Student: The target is a VOC domain-containing protein: MDLFAGIPVTDLSRSAAWFDKLLGEVATFDPNDTERVWTLTDHAYVYAVVAPDDAGHGRATLFVDNLDEFLEAAAGRGVEPESSETYDNGVRKTIFRDPDGNEVGIGGGPTPENS

The starting binder is a nanobody: EVQLVESGGGLVQPGGSLTLSCAASGSDSRIISAAWYRQAPGKKRELVAGITFDRRTNYMDSVKGRFTISRDNAKNSVYLQMNSLRAEDTAVYYCAALVNLYGASFYWGQGTLVTVSS

In silico complex, binder last:
Amino acid sequence: MDLFAGIPVTDLSRSAAWFDKLLGEVATFDPNDTERVWTLTDHAYVYAVVAPDDAGHGRATLFVDNLDEFLEAAAGRGVEPESSETYDNGVRKTIFRDPDGNEVGIGGGPTPENS
Amino acid sequence: EVQLVESGGGLVQPGGSLTLSCAASGSDSRIISAAWYRQAPGKKRELVAGITFDRRTNYMDSVKGRFTISRDNAKNSVYLQMNSLRAEDTAVYYCAALVNLYGASFYWGQGTLVTVSS
Repeated sequence: MDLFAGIPVTDLSRSAAWFDKLLGEVATFDPNDTERVWTLTDHAYVYAVVAPDDAGHGRATLFVDNLDEFLEAAAGRGVEPESSETYDNGVRKTIFRDPDGNEVGIGGGPTPENS
Repeated sequence: EVQLVESGGGLVQPGGSLTLSCAASGSDSRIISAAWYRQAPGKKRELVAGITFDRRTNYMDSVKGRFTISRDNAKNSVYLQMNSLRAEDTAVYYCAALVNLYGASFYWGQGTLVTVSS
């Protein structure tokens, strides 16, 4: 089973630049001039698609092996989270907001206190 | 190792038809998304048609209604049916695809020549 998570956007160029900064160097493909696919795993993909009526209402959460590494790399590319939460069991979730207001959450397991 | 193998090019008269095929090699490879490009002599390569993982299609304006992109996942192949061919359709046609084989990567085919001439 493969997952393709669609994120509705108003401007592909602007949103693709943002997702490139968030996700880093991963395989991508533009099947047309209105969408781009990013590879997350062998069975998981995210794509941005021009759909102005739905733009800003997207919500996805990616759970990563090392959240601190993810956040450090994204910050180095110029993207920082809007907010973060730590749950009682130490699980963390950070919220990124794309240029149209779509929510992209990045979650991970407990982090060392000084990371 | 993955290769995209195109076939189906050739010489055809104006108004004629051709079907281009693009097959991904590798026993466990899967085409995720694909497109056909073309390049005429002295011109930049241009996107002709694209097809998504869920079979949504898009076409350049000059080929709408004449060309149809399709895919057959069982054969791991993508097709371009070209009808009502015109002299301006003469070009080398390239398949491009995101292909998964224990990781996804982007690939180009070698190209197949389509010549539309009386």

How does it sit, numbering each chain sequentially?

Tutor: The binder's Ile32 and Phe53 meet an aromatic patch on the target's strands, formed by Phe4, Tyr45 and Tyr47. Binder Ser33, Leu98 and Phe106 gather around Phe29 in a target loop, while binder Arg30 and Arg56 form salt bridges with target Asp2 and Glu35. All structures and binding effects here are computed, not measured.

Student: Ile32 in CDR1 rests against target Phe4 and Tyr45. Assume Ile32→Asp is introduced. Is binding predicted to drop?

Tutor: Yes, sharply, and no reliable pose emerges. Burying a charge against aromatic rings is probably costly.

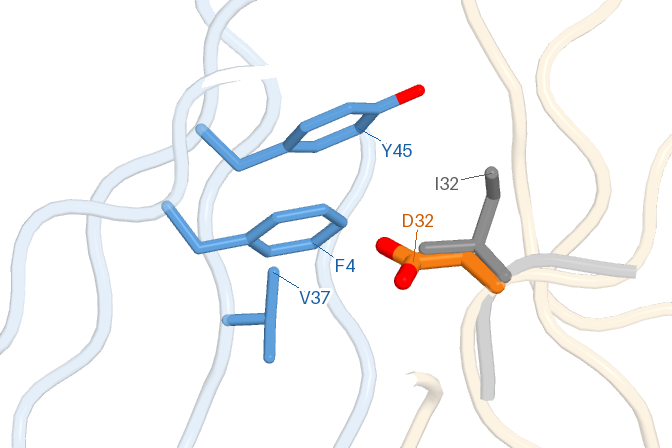
Ile32→Asp overlaid on the earlier pose, with the old side chain gray, the new one orange, and target Phe4, Val37 and Tyr45 blue. Here and below, any dashes link polar atoms that lie close in one sampled model; the text counts only contacts that most of the models share.

Student: The backbone of Gly103 in CDR3 hydrogen-bonds to target Asp42. With Gly103→His, does the binder hold on any differently?

Tutor: Not really; the prediction is about the same, so glycine stays. The bond persists, presumably because it needs no particular side chain.

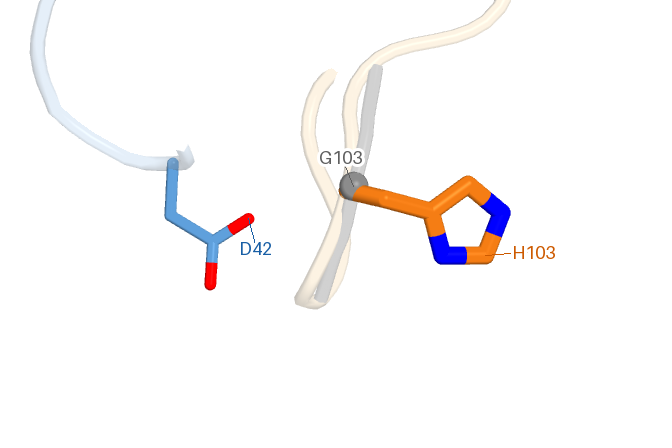
Gly103→His beside target Asp42.

Student: Ala104 in CDR3 lies against target Thr39. Where does Ala104→Leu land relative to the baseline, our best design so far?

Tutor: Far below it in predicted binding, with no dependable pose. The space probably cannot take a much larger side chain.

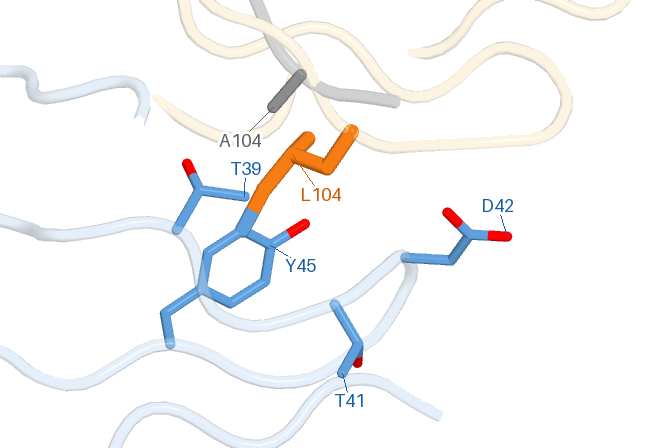
Ala104→Leu with target Thr39, Thr41, Asp42 and Tyr45.

Student: Asn100 in CDR3 hydrogen-bonds to the target's Tyr45 and Asp42 backbone. Suppose we introduce Asn100→His. Is binding expected to fall?

Tutor: Yes, it is predicted to fall, and the pose becomes uncertain. The ring may be too bulky to preserve that bonding geometry.

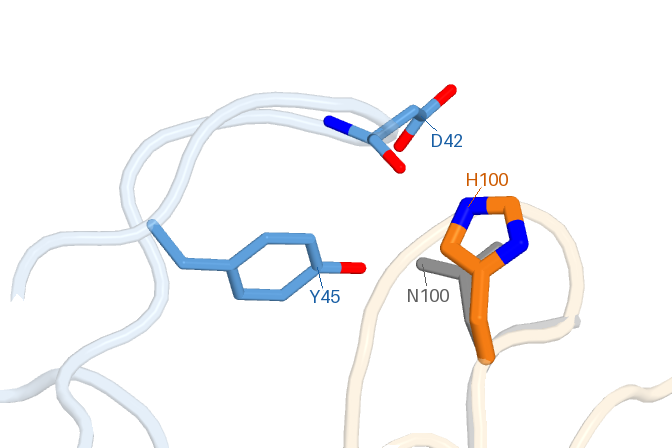
Asn100→His with target Asp42 and Tyr45.

Student: In CDR1, Arg30 bonds to the target's Asp2 and Asp42 backbone, and Ser33 meets target Phe29. In CDR3, Tyr102 grazes target Asp42. Does Arg30→Tyr/Ser33→Met/Tyr102→His change the hold?

Tutor: Yes, the modelled hold is far weaker, without a clear pose. Losing the salt bridge may contribute, but this step cannot separate the three substitutions.

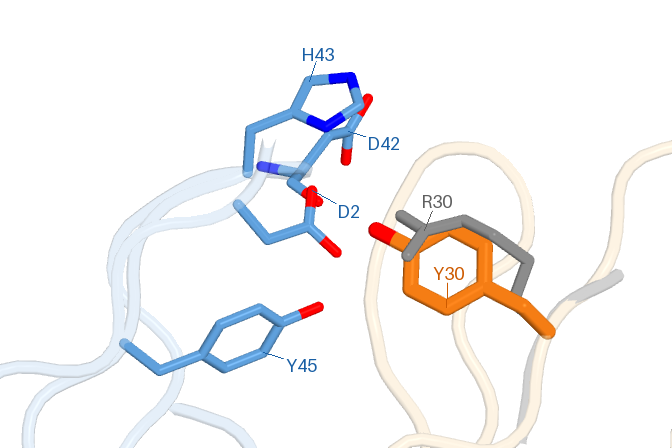
Arg30→Tyr overlaid on the earlier pose, with target Asp2, Asp42, His43 and Tyr45.

Student: Phe53 in CDR2 nestles against target Phe4 and Tyr47. Where does Phe53→Tyr stand against the baseline?

Tutor: Far below, by prediction, and its placement is unresolved. Tyrosine adds only a hydroxyl, which suggests that the ring's tip has no spare room or no polar partner.

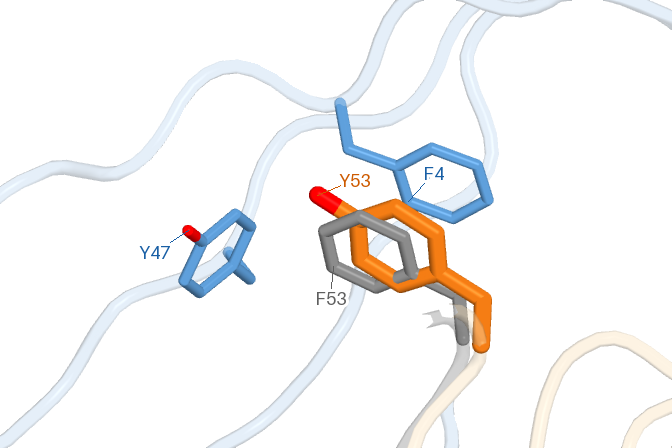
Phe53→Tyr overlaid on the earlier pose, with target Phe4 and Tyr47.

Student: Binder Ser33 touches target Phe29, while binder Tyr102 brushes target Asp42 and binder Gly103 bonds to it. Assume Ser33→Ala/Tyr102→Ser/Gly103→Thr. Does predicted binding drop?

Tutor: Yes, steeply, leaving no trustworthy pose. Branched threonine might distort CDR3 where histidine does not, though either other substitution could be responsible.

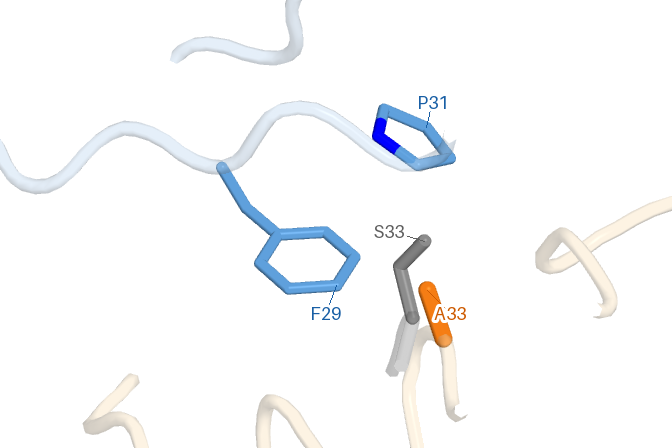
Ser33→Ala with target Phe29 and Pro31.

Student: Phe106 in CDR3 leans on target Phe29. If we swap in Phe106→Val, does the binder hold differently?

Tutor: Yes, it is predicted to hold better, and this becomes the baseline. Valine still touches target Phe29, and its smaller size may let that ring settle more comfortably.

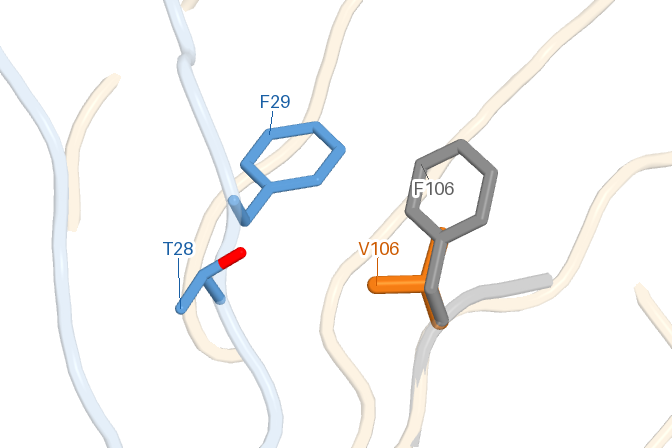
Phe106→Val with target Thr28 and Phe29.

Student: Binder Arg30 pairs with target Asp2. In CDR3, Ala97 skims target Phe29 and Val106 presses against it. Where does Arg30→Asn/Ala97→Met/Val106→Arg land?

Tutor: Far below the new baseline in the predictions, with no settled pose. A lost salt bridge, crowding, and a charge beside the target's ring are all plausible causes.

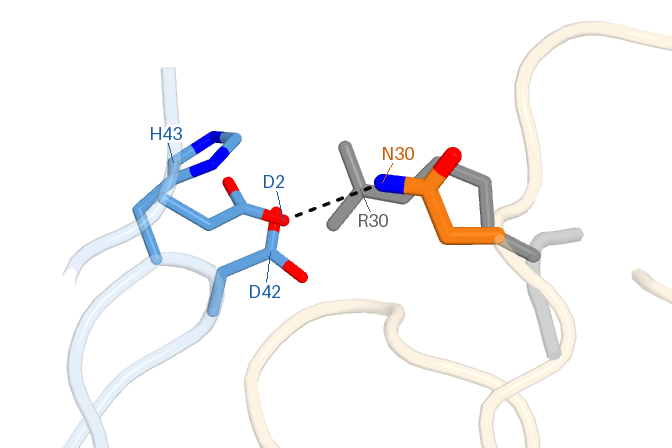
Arg30→Asn with target Asp2, Asp42 and His43.

Student: Take Arg30→Thr/Phe53→Leu/Tyr102→His, which replaces the partner of target Asp2, the ring against target Phe4 and Tyr47, and a faint contact with target Asp42. Is binding predicted to drop?

Tutor: Yes, greatly, and no convincing pose remains. Both the charge pairing and the aromatic packing may suffer, in unknown proportions.

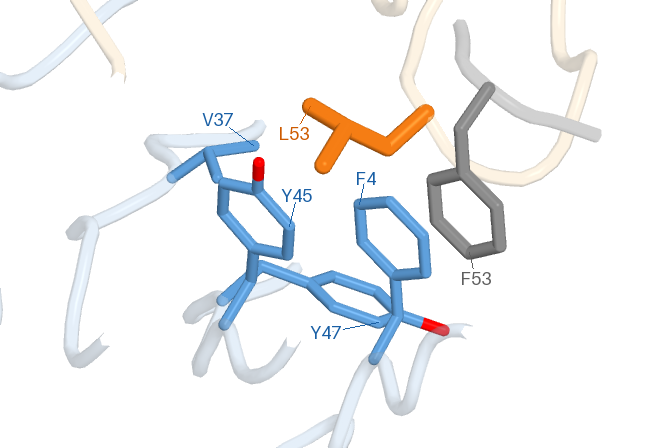
Phe53→Leu overlaid on the earlier pose, with target Phe4, Val37, Tyr45 and Tyr47.

Student: Does Arg30→Pro alone, replacing the residue that bridges to target Asp2, alter the hold?

Tutor: Yes, the computed hold weakens severely and the pose is uncertain. Proline removes the charge and also constrains the backbone, so a distorted CDR1 could matter as much as the missing bridge.

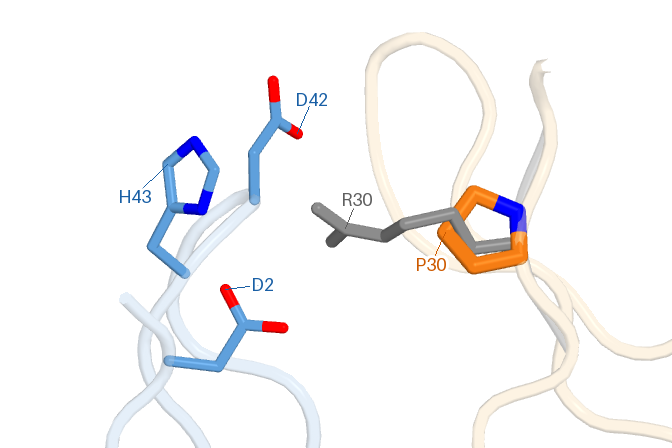
Arg30→Pro with target Asp2, Asp42 and His43.

Student: Gly50 in CDR2 only just reaches target Pro31. How does Gly50→Leu compare with the baseline?

Tutor: It is predicted to be far worse, with no reliable placement. The target loop probably passes too close to admit leucine, so a light contact need not mean free space.

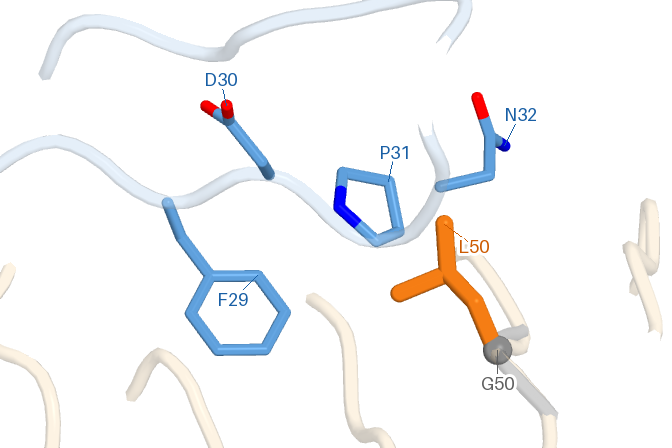
Gly50→Leu overlaid on the earlier pose, with target Phe29, Asp30, Pro31 and Asn32.

Student: Binder Ser33 sits against target Phe29. Assume Ser33→Asp is introduced. Is binding predicted to drop?

Tutor: No, it is predicted to rise, and Asp33 joins Val106 in the baseline. It touches both Phe29 and Pro31 of the target, and binder Ala96 now meets that Phe29 too. A closer fit around the loop may outweigh the like charge of nearby target Glu35.

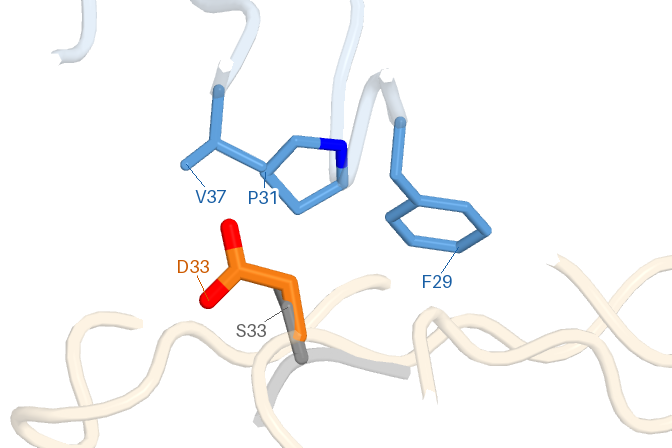
Ser33→Asp with target Phe29, Pro31 and Val37.

Student: Besides binder Asp33 on that loop, CDR2 has Phe53 on target Phe4 and Tyr47, and Arg56 paired with target Glu35. Does Asp33→Asn/Phe53→Trp/Arg56→Ser hold any differently?

Tutor: Yes, it loses much of its predicted hold and has no clear pose. Tryptophan may overfill the aromatic site and serine cannot keep the salt bridge, but no single cause is isolated.

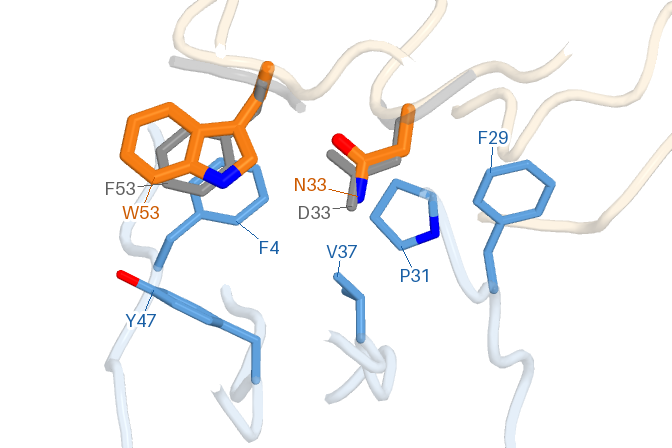
Asp33→Asn/Phe53→Trp with target Phe4, Phe29, Pro31, Val37 and Tyr47.

Student: Binder Asp33 touches target Phe29 and Pro31, near target Glu35. Where does Asp33→Ile land?

Tutor: Far below the baseline in predicted binding. Yet isoleucine keeps both loop contacts and adds target Val37, while binder Leu98 gains contact with target Tyr45. The contacts do not explain this loss.

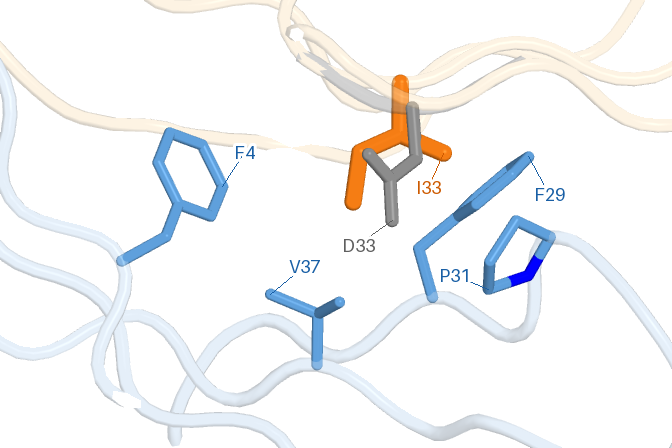
Asp33→Ile with target Phe4, Phe29, Pro31 and Val37.

Student: Asn58 in CDR2 meets target Asn32. In CDR3, Asn100 hydrogen-bonds to target Tyr45, and Leu101 has no lasting contact. Given Asn58→Ser/Asn100→Ser/Leu101→Gly, is binding expected to fall?

Tutor: No, it is expected to rise, and all three enter the baseline. The serines keep those same contacts, and the glycine lightly touches target Asp42. Smaller residues may ease the fit, though none can be credited alone.

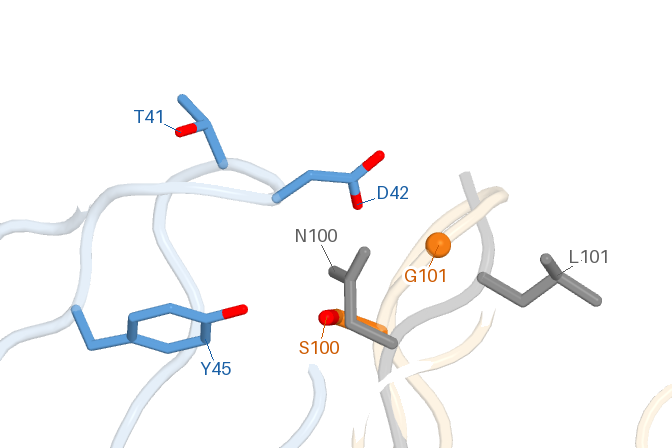
Asn100→Ser/Leu101→Gly with target Thr41, Asp42 and Tyr45.

Student: Ser105 in CDR3 grazes target Ala27. If we swap in Ser105→Phe, does the hold change?

Tutor: Not really; it is predicted to stay about level, so serine remains. The ring makes the same glancing contact, suggesting that it finds little to bury itself against.

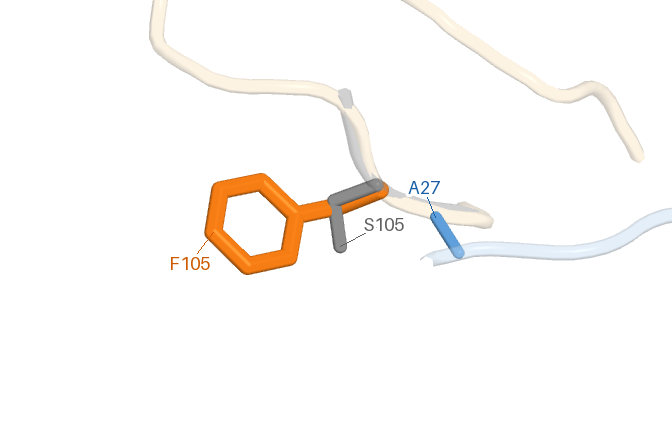
Ser105→Phe beside target Ala27.

Student: Ile51 in CDR2 has marginal contact with target Pro31. Where does Ile51→Leu land relative to the baseline?

Tutor: Below it, by prediction. That marginal contact persists, and target Asp42 gains packing from binder Ser100 and a backbone hydrogen bond from binder Ala104. These gains do not account for the decline; altered packing within the nanobody might.

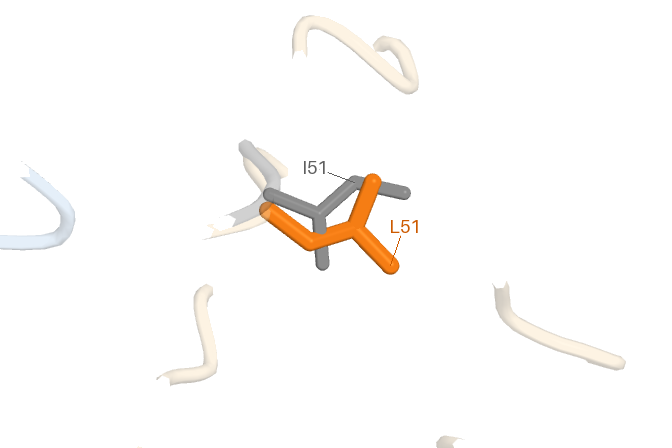
Ile51→Leu, with no target residue close enough to be drawn.

Student: Which design comes out best overall?

Tutor: The one carrying Ser33→Asp/Asn58→Ser/Asn100→Ser/Leu101→Gly/Phe106→Val. It is predicted to bind far better than the start, with a confidently modelled interface.

Its sequence is: EVQLVESGGGLVQPGGSLTLSCAASGSDSRIIDAAWYRQAPGKKRELVAGITFDRRTSYMDSVKGRFTISRDNAKNSVYLQMNSLRAEDTAVYYCAALVSGYGASVYWGQGTLVTVSS

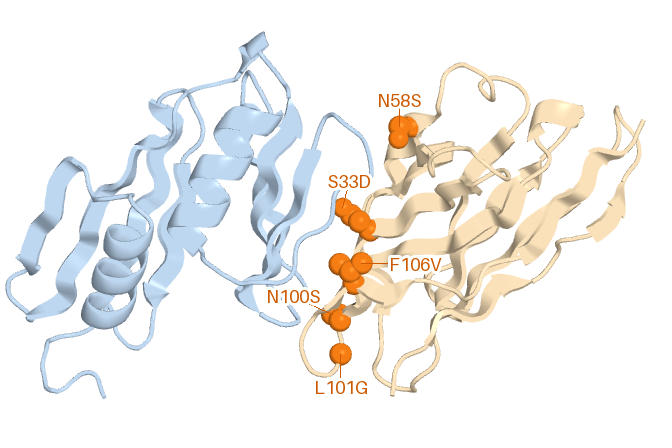
The whole final complex, with the target pale blue, the binder pale orange, and side chains that differ from the start as orange spheres.

Student: What does this target want from a binder?

Tutor: The predictions favor closely fitted hydrophobic residues, binder Ile32 and Phe53, over the target's Phe4, Tyr45 and Tyr47. Target Phe29 is cradled by the binder's Ala35, Ala96, Leu98 and Val106, with valine preferred to phenylalanine at 106. Beside them, binder position 33 does better with aspartate than with serine or isoleucine.

The favored designs keep binder Arg30 and Arg56 opposite target Asp2 and Glu35, although Arg56 is never changed alone. They stay small at binder Gly50 and Ala104, and benefit from Ser58, Ser100 and Gly101 as a group, preserving the hydrogen bond to target Tyr45. Binder positions 103 and 105 accept histidine and phenylalanine, respectively, without gain.

On the binder, the predictions argue against proline at 30, aspartate at 32, tyrosine at 53, leucine at 51, and added bulk at 50, 100 or 104. Extra contacts alone do not ensure better predicted binding.